# Fitting a minibinder to the amidase Tae4

How can a small helical protein hold a surface made largely of loops? This site on Tae4, a bacterial type VI secretion effector, mixes exposed backbone, glycines, aromatic rings and charged side chains. A binder has to find partners for the polar groups it buries while fitting against the nonpolar ones.

Target sequence: MKPSFFTLKKKHYSSVQIDGDVLYSEVGYNYEALQQQNAGYVNTCATRMSLALIKSGVSFNGRLTIKSGDWKGKKIETGAKLLADQLSRADVFGRPVIWCDSEKFKTDTSNKRGVVFFWKITGYGGGHIDLIEPSTTGAICHSHCYFSCKEIWFWELN

Starting binder, 89 residues: NLTSGQLIMMIVMAERMKRNGVVVDSEGLTKKQKVERIFQEIAANLDVMFGPGDEDDEEDKLSKKLAEELSKMSKKELKAELKKRKKQL

Folding the sequences together gives this model.
């Protein structure tokens, strides 16, 4: 069952507010040590979203077991694309709506809020999963929006 | 103060941007200012790198291979490599 947007946002750590080392320490890991193992751990967006989803009672599969705290034993998915794939399952959030045109996305979702996934970001080639909602200056993401990308996936939340 | 992993991914991002011809809006900027703006942009966007296991196309696999090679370097060597890449832009 999908949590409300407000519930999820309260539990989501924005990268503007909470650094990756604090994030990973909460779940029992050393951020720098993980990066030495695989530099892909530098991207924290999927861990932030996974933790918020776990704290909101959403069940999904992930590759990193939480080692400490109230959610010890729950599994985080650390890859943004892999987490988006988990959410796309019918027994999690179900199929997202997908756009290939960011201006059409902004028009179609101008009064909506939810989980957004930006795939194949121009120049960088990776992905970013975040929360998105309307604001007085247009759509705003909890950490950062990457509208210049190949695909935008969106799951609306109430 | 960047970690070794962050330095690696900044180098990977710079290489990927160079290969793909990504241009920073440079109106009114010197070449030195353009280079500095590029690296400021990279450092601000480290949350866009593919995560562990997200590699799915040939360009992502090349980036992963470069990251693995760079992981053999010390932090001092990584800083020198980044400085070298800045001069090449």
């Amino acid at each position: 069952m999908k949590p409300s947007f407000f519930t999820l946002k309260k539990k989501h750590y924005s990268s503007v507010q909470i650094d990756g080392d604090v994030l990973y320490s909460e779940v029992g890991y050393n951020y720098e040590a993980l990066q030495q193992q695989n530099a892909g751990y530098v991207n924290t967006c999927a861990t932030r979203m996974s933790l918020a989803l776990i704290k909101s009672g959403v069940s999904f599969n992930g590759r990193l077991t939480i080692k400490s705290g109230d959610w010890k034993g729950k599994k985080i998915e650390t890859g943004a694309k892999l987490l988006a794939d988990q959410l796309s399952r019918a027994d999690v959030f179900g199929r997202p709506v997908i756009w290939c045109d960011s201006e059409k996305f902004k028009t179609d979702t101008s009064n909506k809020r939810g989980v957004v996934f930006f795939w194949k970001i121009t120049g960088y080639g990776g992905g970013h999963i975040d929360l998105i909602e309307p604001s007085t200056t247009g759509a705003i993401c909890h950490s950062h929006c990457y509208f210049s990308c190949k695909e935008i996936w969106f799951w609306e939340l109430n | 103060n960047l970690t070794s992993g962050q330095l690696i991914m900044m180098i990977v991002m710079a290489e990927r941007m160079k290969r793909n011809g990504v241009v920073v809006d440079s109106e009114g900027l010197t070449k030195k200012q353009k280079v500095e703006r590029i690296f400021q942009e990279i450092a601000a966007n480290l949350d866009v790198m593919f995560g562990p296991g997200d590699e799915d196309d040939e360009e992502d696999k090349l980036s992963k291979k470069l990251a693995e090679e760079l992981s053999k370097m010390s932090k001092k060597e990584l800083k020198a490599e980044l400085k070298k890449r800045k001069k090449q832009l």

Nothing here has been made or assayed; all structures and binding effects are predictions. Each mutant is built on and compared with the parent, the best design up to that point.

## 1. Q6M+D47Y+V48L

Consequence of Q6M+D47Y+V48L: predicted binding is about unchanged. Binder Y47 rests on target V42 but lacks the aspartate's hydrogen bonds to target T44 and H128. Binder L48 loses a backbone bond to target G127, and binder M6 one to target Q35. New contacts elsewhere may compensate. The starting design remains the parent.

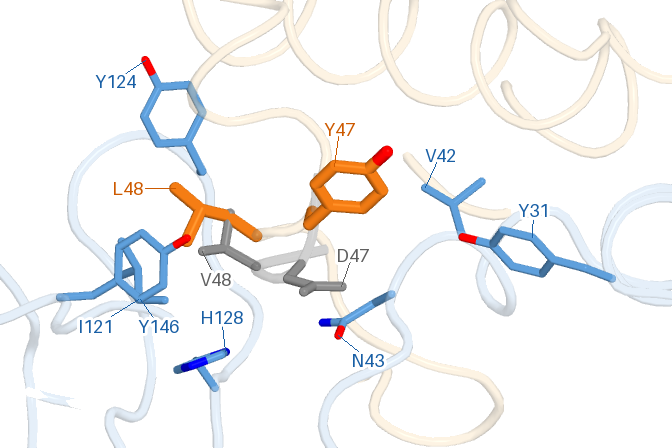
V48L and D47Y near target V42, N43, Y124 and Y146, with old side chains gray, new ones orange and target residues blue. Dashes in these pictures mark polar contacts in a single prediction; the text goes by what most predictions agree on, which may be fewer bonds.

## 2. V48A

If you make V48A in this binder, predicted binding goes up sharply. Like valine, the alanine in this binder loop nestles against target I121, Y124 and Y146, but its backbone hydrogen bond moves from target G127 to G126. Neighboring binder D47 and F50 gain contact with target N43 and G40. A smaller side chain probably lets the loop settle closer. This mutant becomes the parent.

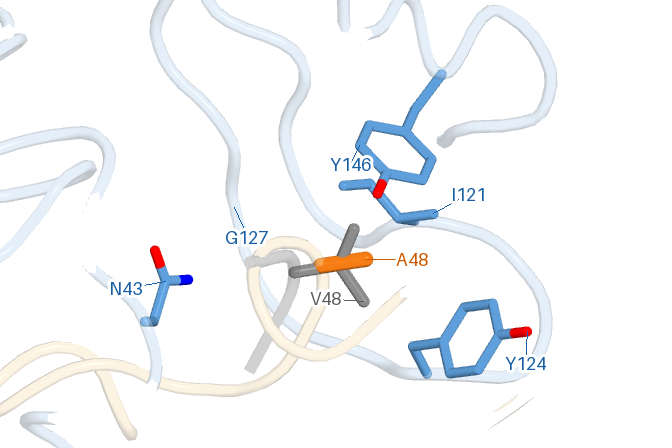
V48A among target I121, Y124, G127 and Y146.

## 3. A48L

The A48L variant is predicted to associate far less readily than the parent. Leucine still reaches target Y124 and Y146, but gives up I121 and trades the backbone bond to target G126 for one to N43. Binder L46, D47 and F50 also lose contacts, suggesting that extra bulk displaces the surrounding loop. Alanine stays.

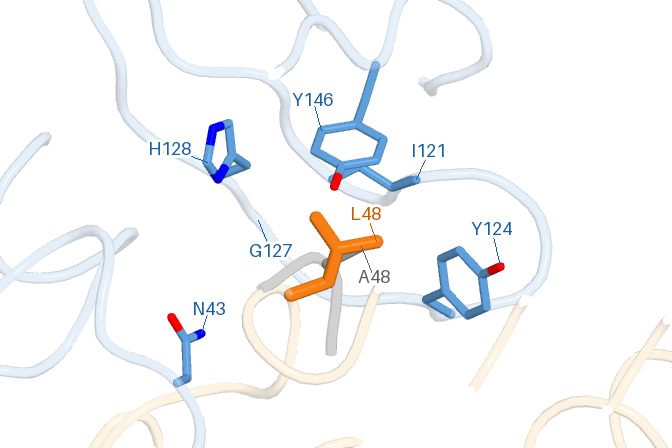
A48L beside target N43, I121, Y124 and Y146.

## 4. P52L+D54N

P52L+D54N, applied to this binder, yields a looser predicted complex and is dropped. Leucine keeps the proline's contacts with target G40, Y41, R63 and T78. Binder D54, however, was hydrogen-bonded to the backbone of target A80, K81 and L82, whereas asparagine only lies against target W119. A carboxylate suits the exposed amides at a helix's start, so its loss is the likelier cause, though neither substitution is isolated.

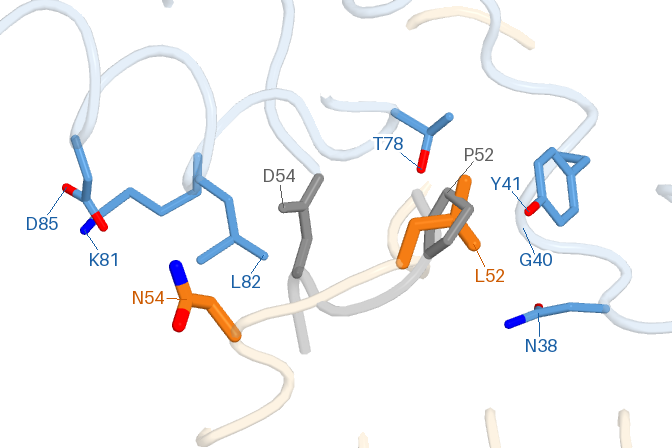
P52L and D54N near target Y41, T78, K81 and L82.

## 5. N45L

Consequence of N45L: computed binding is essentially preserved. Asparagine, in the binder's second helix, both touches and hydrogen-bonds to target Y124 and Y146. Leucine keeps only the packing, while the backbone of binder A44 picks up a bond to target Y146. The tyrosines seem to accept either a polar or a greasy neighbor. The parent stands.

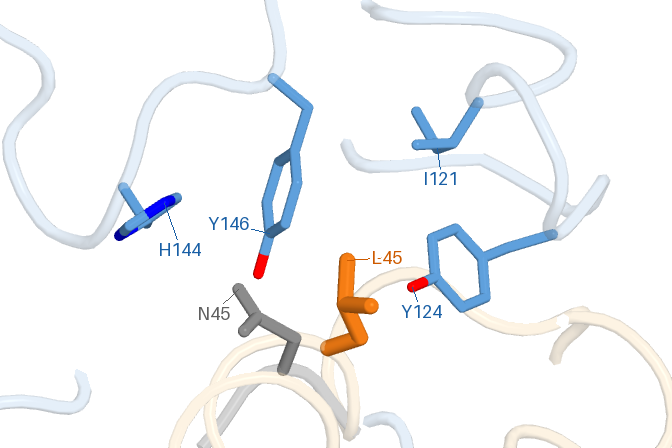
N45L against target Y124 and Y146.

## 6. M9A

If you make M9A, predicted binding stays roughly put. Methionine, in the binder's first helix, covers target A39 and V42. Alanine reaches only V42, but binder M49 now touches target A39, perhaps filling in. The long side chain appears dispensable in this setting, although the mutant is not adopted.

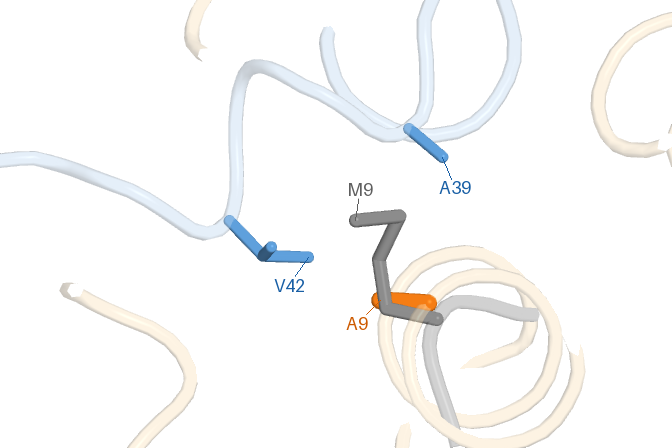
M9A facing target A39 and V42.

## 7. G5S+P52L+K75E

The G5S+P52L+K75E variant is predicted to associate far less readily, with no reliable placement on the target. In the parent, binder G5 makes a backbone bond to target Q35, binder P52 sits against target G40, Y41 and T78, and binder K75 grazes target E32. Without a dependable model, contacts cannot identify the cause. The parent is kept.

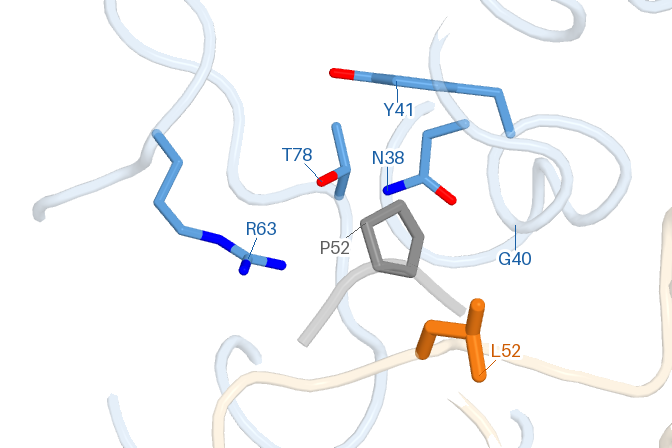
P52L with target G40, Y41, R63 and T78.

## 8. G53P+D56Y

G53P+D56Y yields a much looser binder in the model and is discarded. Proline gains contact with target R63, but tyrosine forfeits the salt bridge from binder D56 to target K120 and finds no lasting partner. Between them, binder D54 loses its hold on target G79 and A80. Both the missing charge and a stiffened loop could contribute.

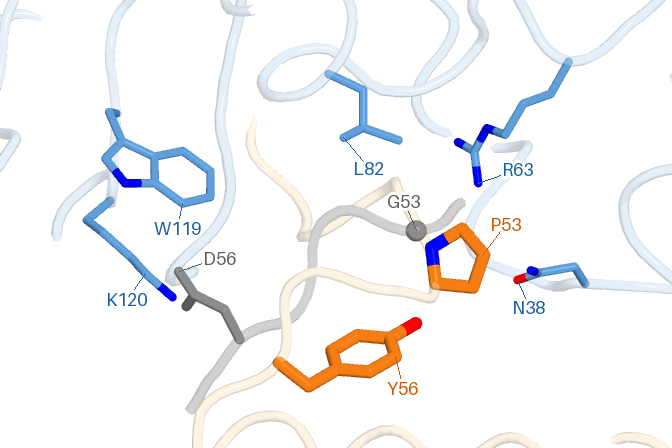
G53P and D56Y near target R63, W119 and K120.

## 9. D47E+A48D

Consequence of D47E+A48D: greatly weakened predicted binding. Binder E47 forms a salt bridge with target R48, but loses the aspartate's side-chain bond to target T44 and backbone bonds to N43 and H128. Binder D48 bonds to target S15 and H128 while leaving I121, Y124 and G126. The new polar contacts apparently cannot repay a shifted loop and a charge in a nonpolar niche. Neither substitution is kept.

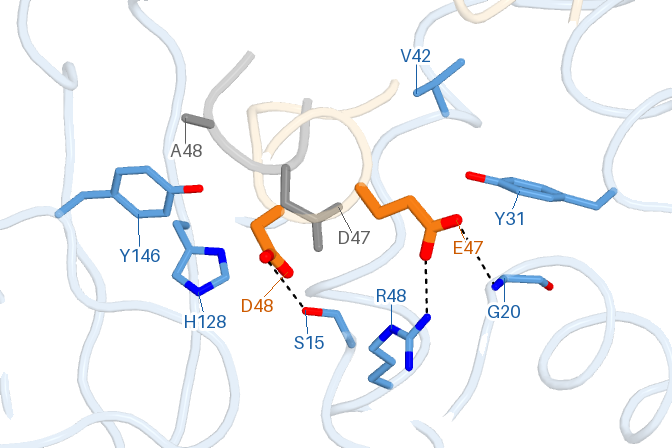
D47E and A48D near target S15, R48, H128 and Y146.

## 10. I8T+E41M

If you make I8T+E41M, predicted binding goes up. Threonine, in the binder's first helix, settles onto target A39, which isoleucine only brushed. In the second helix, binder M41 makes a backbone hydrogen bond to target Y124, where glutamate had little contact. Removing a charge beside that ring may help, but the credit belongs to the pair, and both enter the parent.

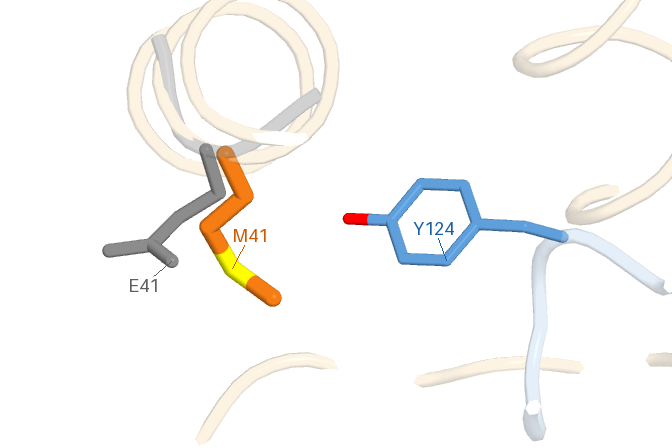
E41M next to target Y124.

## 11. D60N

The D60N variant is predicted to associate less readily. Aspartate, in the binder's third helix, forms a salt bridge with target K120. Asparagine is similar in size but neutral, and bonds to the backbone of target G125 instead. This single substitution suggests that the charge itself matters, and D60 stays.

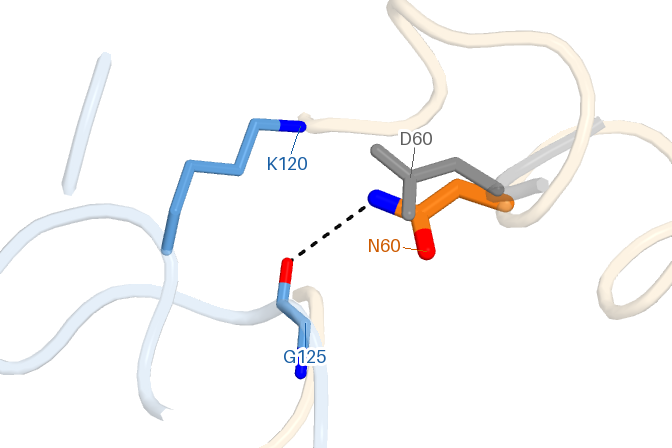
D60N near target K120 and G125.

## 12. M9L+A48L+P52K

M9L+A48L+P52K yields a far looser predicted binder, whose position on the target cannot be established. The three original residues contact target A39 and V42, the I121–Y124–Y146 niche, and the patch around Y41, respectively. A48L was costly alone and may be enough to explain this result, leaving the other two unresolved. The parent is unchanged.

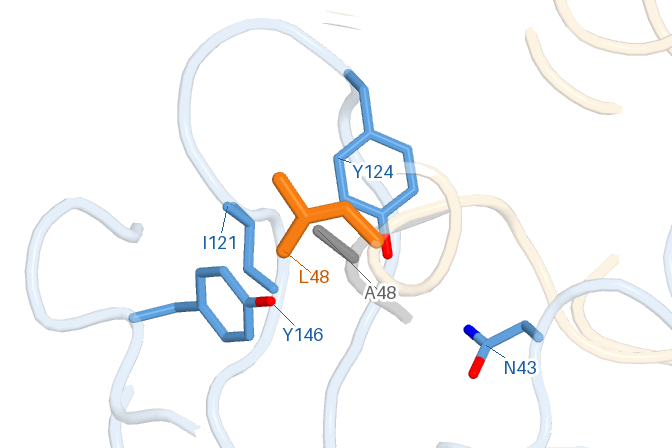
A48L with target N43, I121, Y124 and Y146.

## 13. N20E+M49A+F50M

Consequence of N20E+M49A+F50M: strengthened predicted binding. Binder E20 hydrogen-bonds to the backbone of target G123, whereas asparagine had no persistent contact. Binder A49 sheds the methionine's contact with target Y124 but keeps its backbone bond to N43, and binder M50, like phenylalanine, only skims target G40 and G126. Binder R16 and M17 gain contacts with target G125 and G123, so the first helix may sit better against this loop. All three substitutions are carried forward.

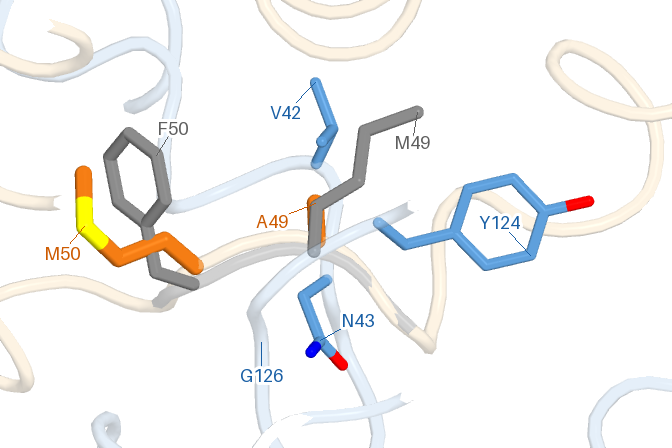
M49A and F50M near target V42, N43, Y124 and G126.

## 14. G5F+E20Q+L46R

If you make G5F+E20Q+L46R, predicted binding drops steeply. Binder Q20 retains the bond to target G123, and binder R46 still lies on target V42, though it brings charge to a nonpolar spot. Binder F5 presses against target Q35 and Q36, while binder T3 loses its bond to Q35 and binder T8 leaves target A39. The ring may pry the first helix away. The mutant is set aside.

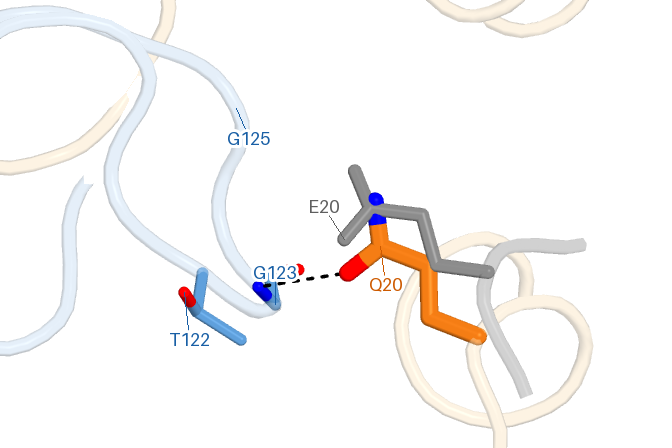
E20Q beside target T122, G123 and G125.

## 15. T3V+M13R+A49M

The T3V+M13R+A49M variant is predicted to associate much less readily and is dropped. Valine lacks the hydroxyl of binder T3 and loses the bond to target Q35. Binder R13 keeps the methionine's contact with target Y124 and adds a bond to G123, while binder M17 loses both residues, perhaps crowded out. The restored binder M49 touches target V42 and Y124; having been present in earlier parents, it is unlikely to be the whole explanation.

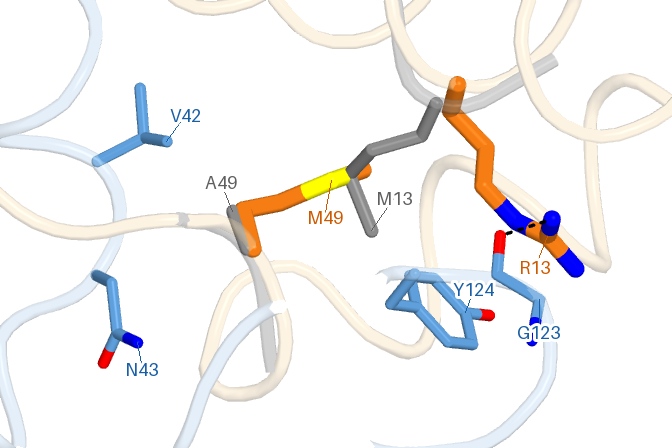
A49M and M13R near target V42, N43, G123 and Y124.

## 16. D47V+D56N

D47V+D56N yields a far looser binder by prediction. Valine keeps the backbone bonds from binder position 47 to target N43 and H128 and touches H128 and Y146, but cannot replace the aspartate's bonds to target T44. Binder D56 has only marginal contact in this parent, and asparagine has no stable partner. That points toward position 47, without isolating it. Both aspartates stay.

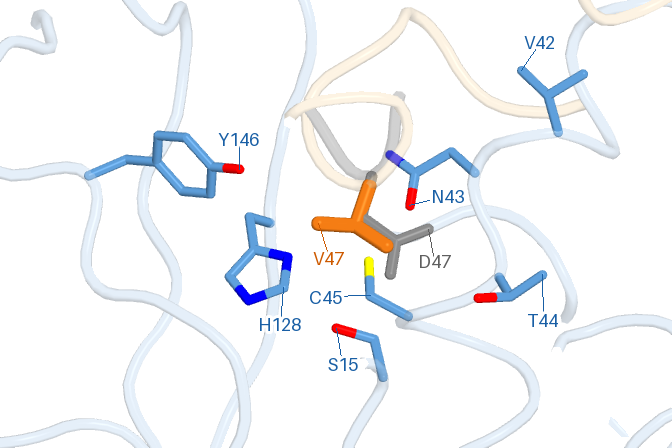
D47V among target N43, T44, H128 and Y146.

## 17. M50V

Consequence of M50V: predicted binding is about the same. Valine lies against target G125 and G126, where the binder's methionine only skimmed G40 and G126. The closer contact brings no evident benefit, suggesting that this side chain carries little of the interface. The parent keeps methionine.

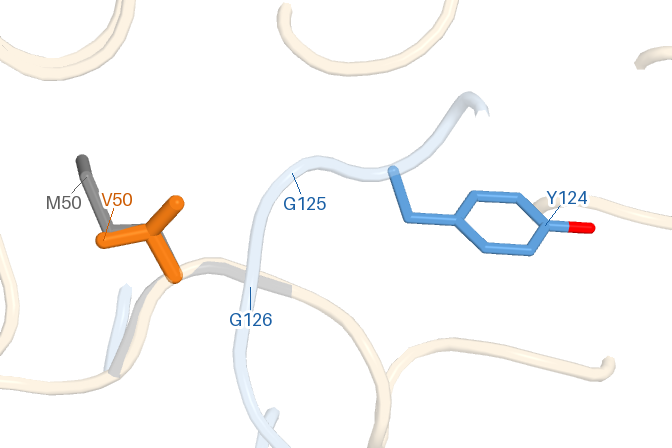
M50V near target Y124, G125 and G126.

## 18. M50Q+G51T+D60E

If you make M50Q+G51T+D60E, predicted binding falls a long way. Binder Q50 remains peripheral, and binder E60 preserves the salt bridge to target K120. Replacing glycine, binder T51 touches target N43 and G79 and bonds to the backbone of A80. Meanwhile, binder P52 leaves target T78, and binder D54 loses G79 and L82. Threonine may intrude on its neighbors' sites, though it is not tested alone. The parent is retained.

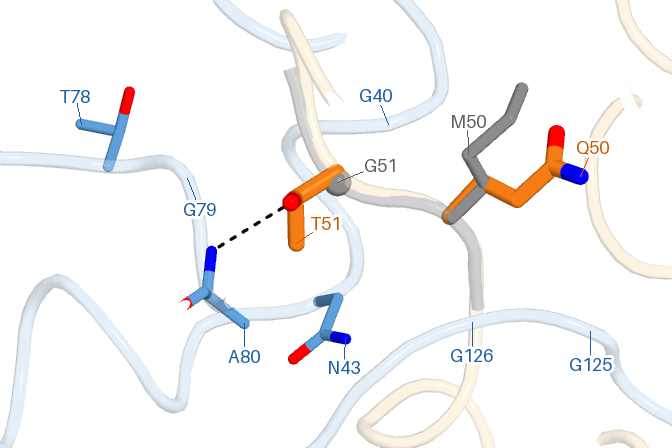
G51T and M50Q near target N43, T78, G79, A80 and G126.

## What Tae4 wants from a binder

The best design is mutant 13, which carries I8T, N20E, E41M, V48A, M49A and F50M. Its modelled interface is confident, and it is predicted to bind far better than the start.

Final sequence: NLTSGQLTMMIVMAERMKREGVVVDSEGLTKKQKVERIFQMIAANLDAAMGPGDEDDEEDKLSKKLAEELSKMSKKELKAELKKRKKQL

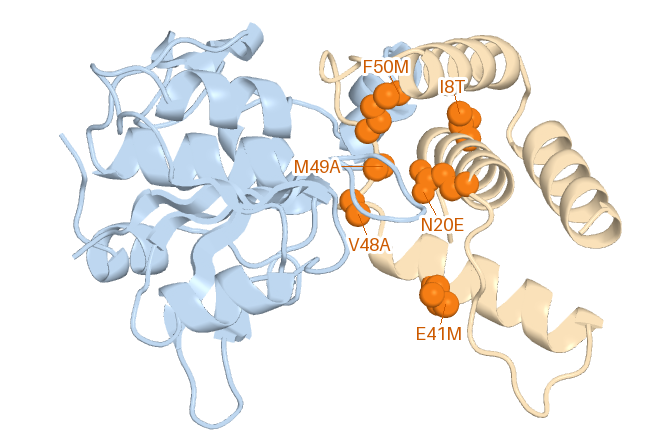
The whole final complex, with the target pale blue, the binder pale orange and side chains that differ from the start as orange spheres.

The predictions favor a binder loop that lies close to the target's backbone. The clearest preference is for alanine over valine or leucine at binder position 48, against target I121, Y124 and Y146. Binder D60 needs its negative charge opposite target K120, which binder D57 also engages.

Evidence from combined substitutions favors aspartate at binder position 54, for the backbone of target A80 to L82, and at 47, for target T44, although one mutant tolerates tyrosine there. The first helix supplies M13 and M17 against target Y124, and E20 as a polar partner for G123.

Binder positions 9, 45 and 50 accept the nonpolar alternatives tried singly. The models suggest avoiding bulk or charge at 48 and treating binder G5, G51, P52 and G53 cautiously, since every combination replacing one of them fares worse. A new contact seems of little value when it displaces its neighbors.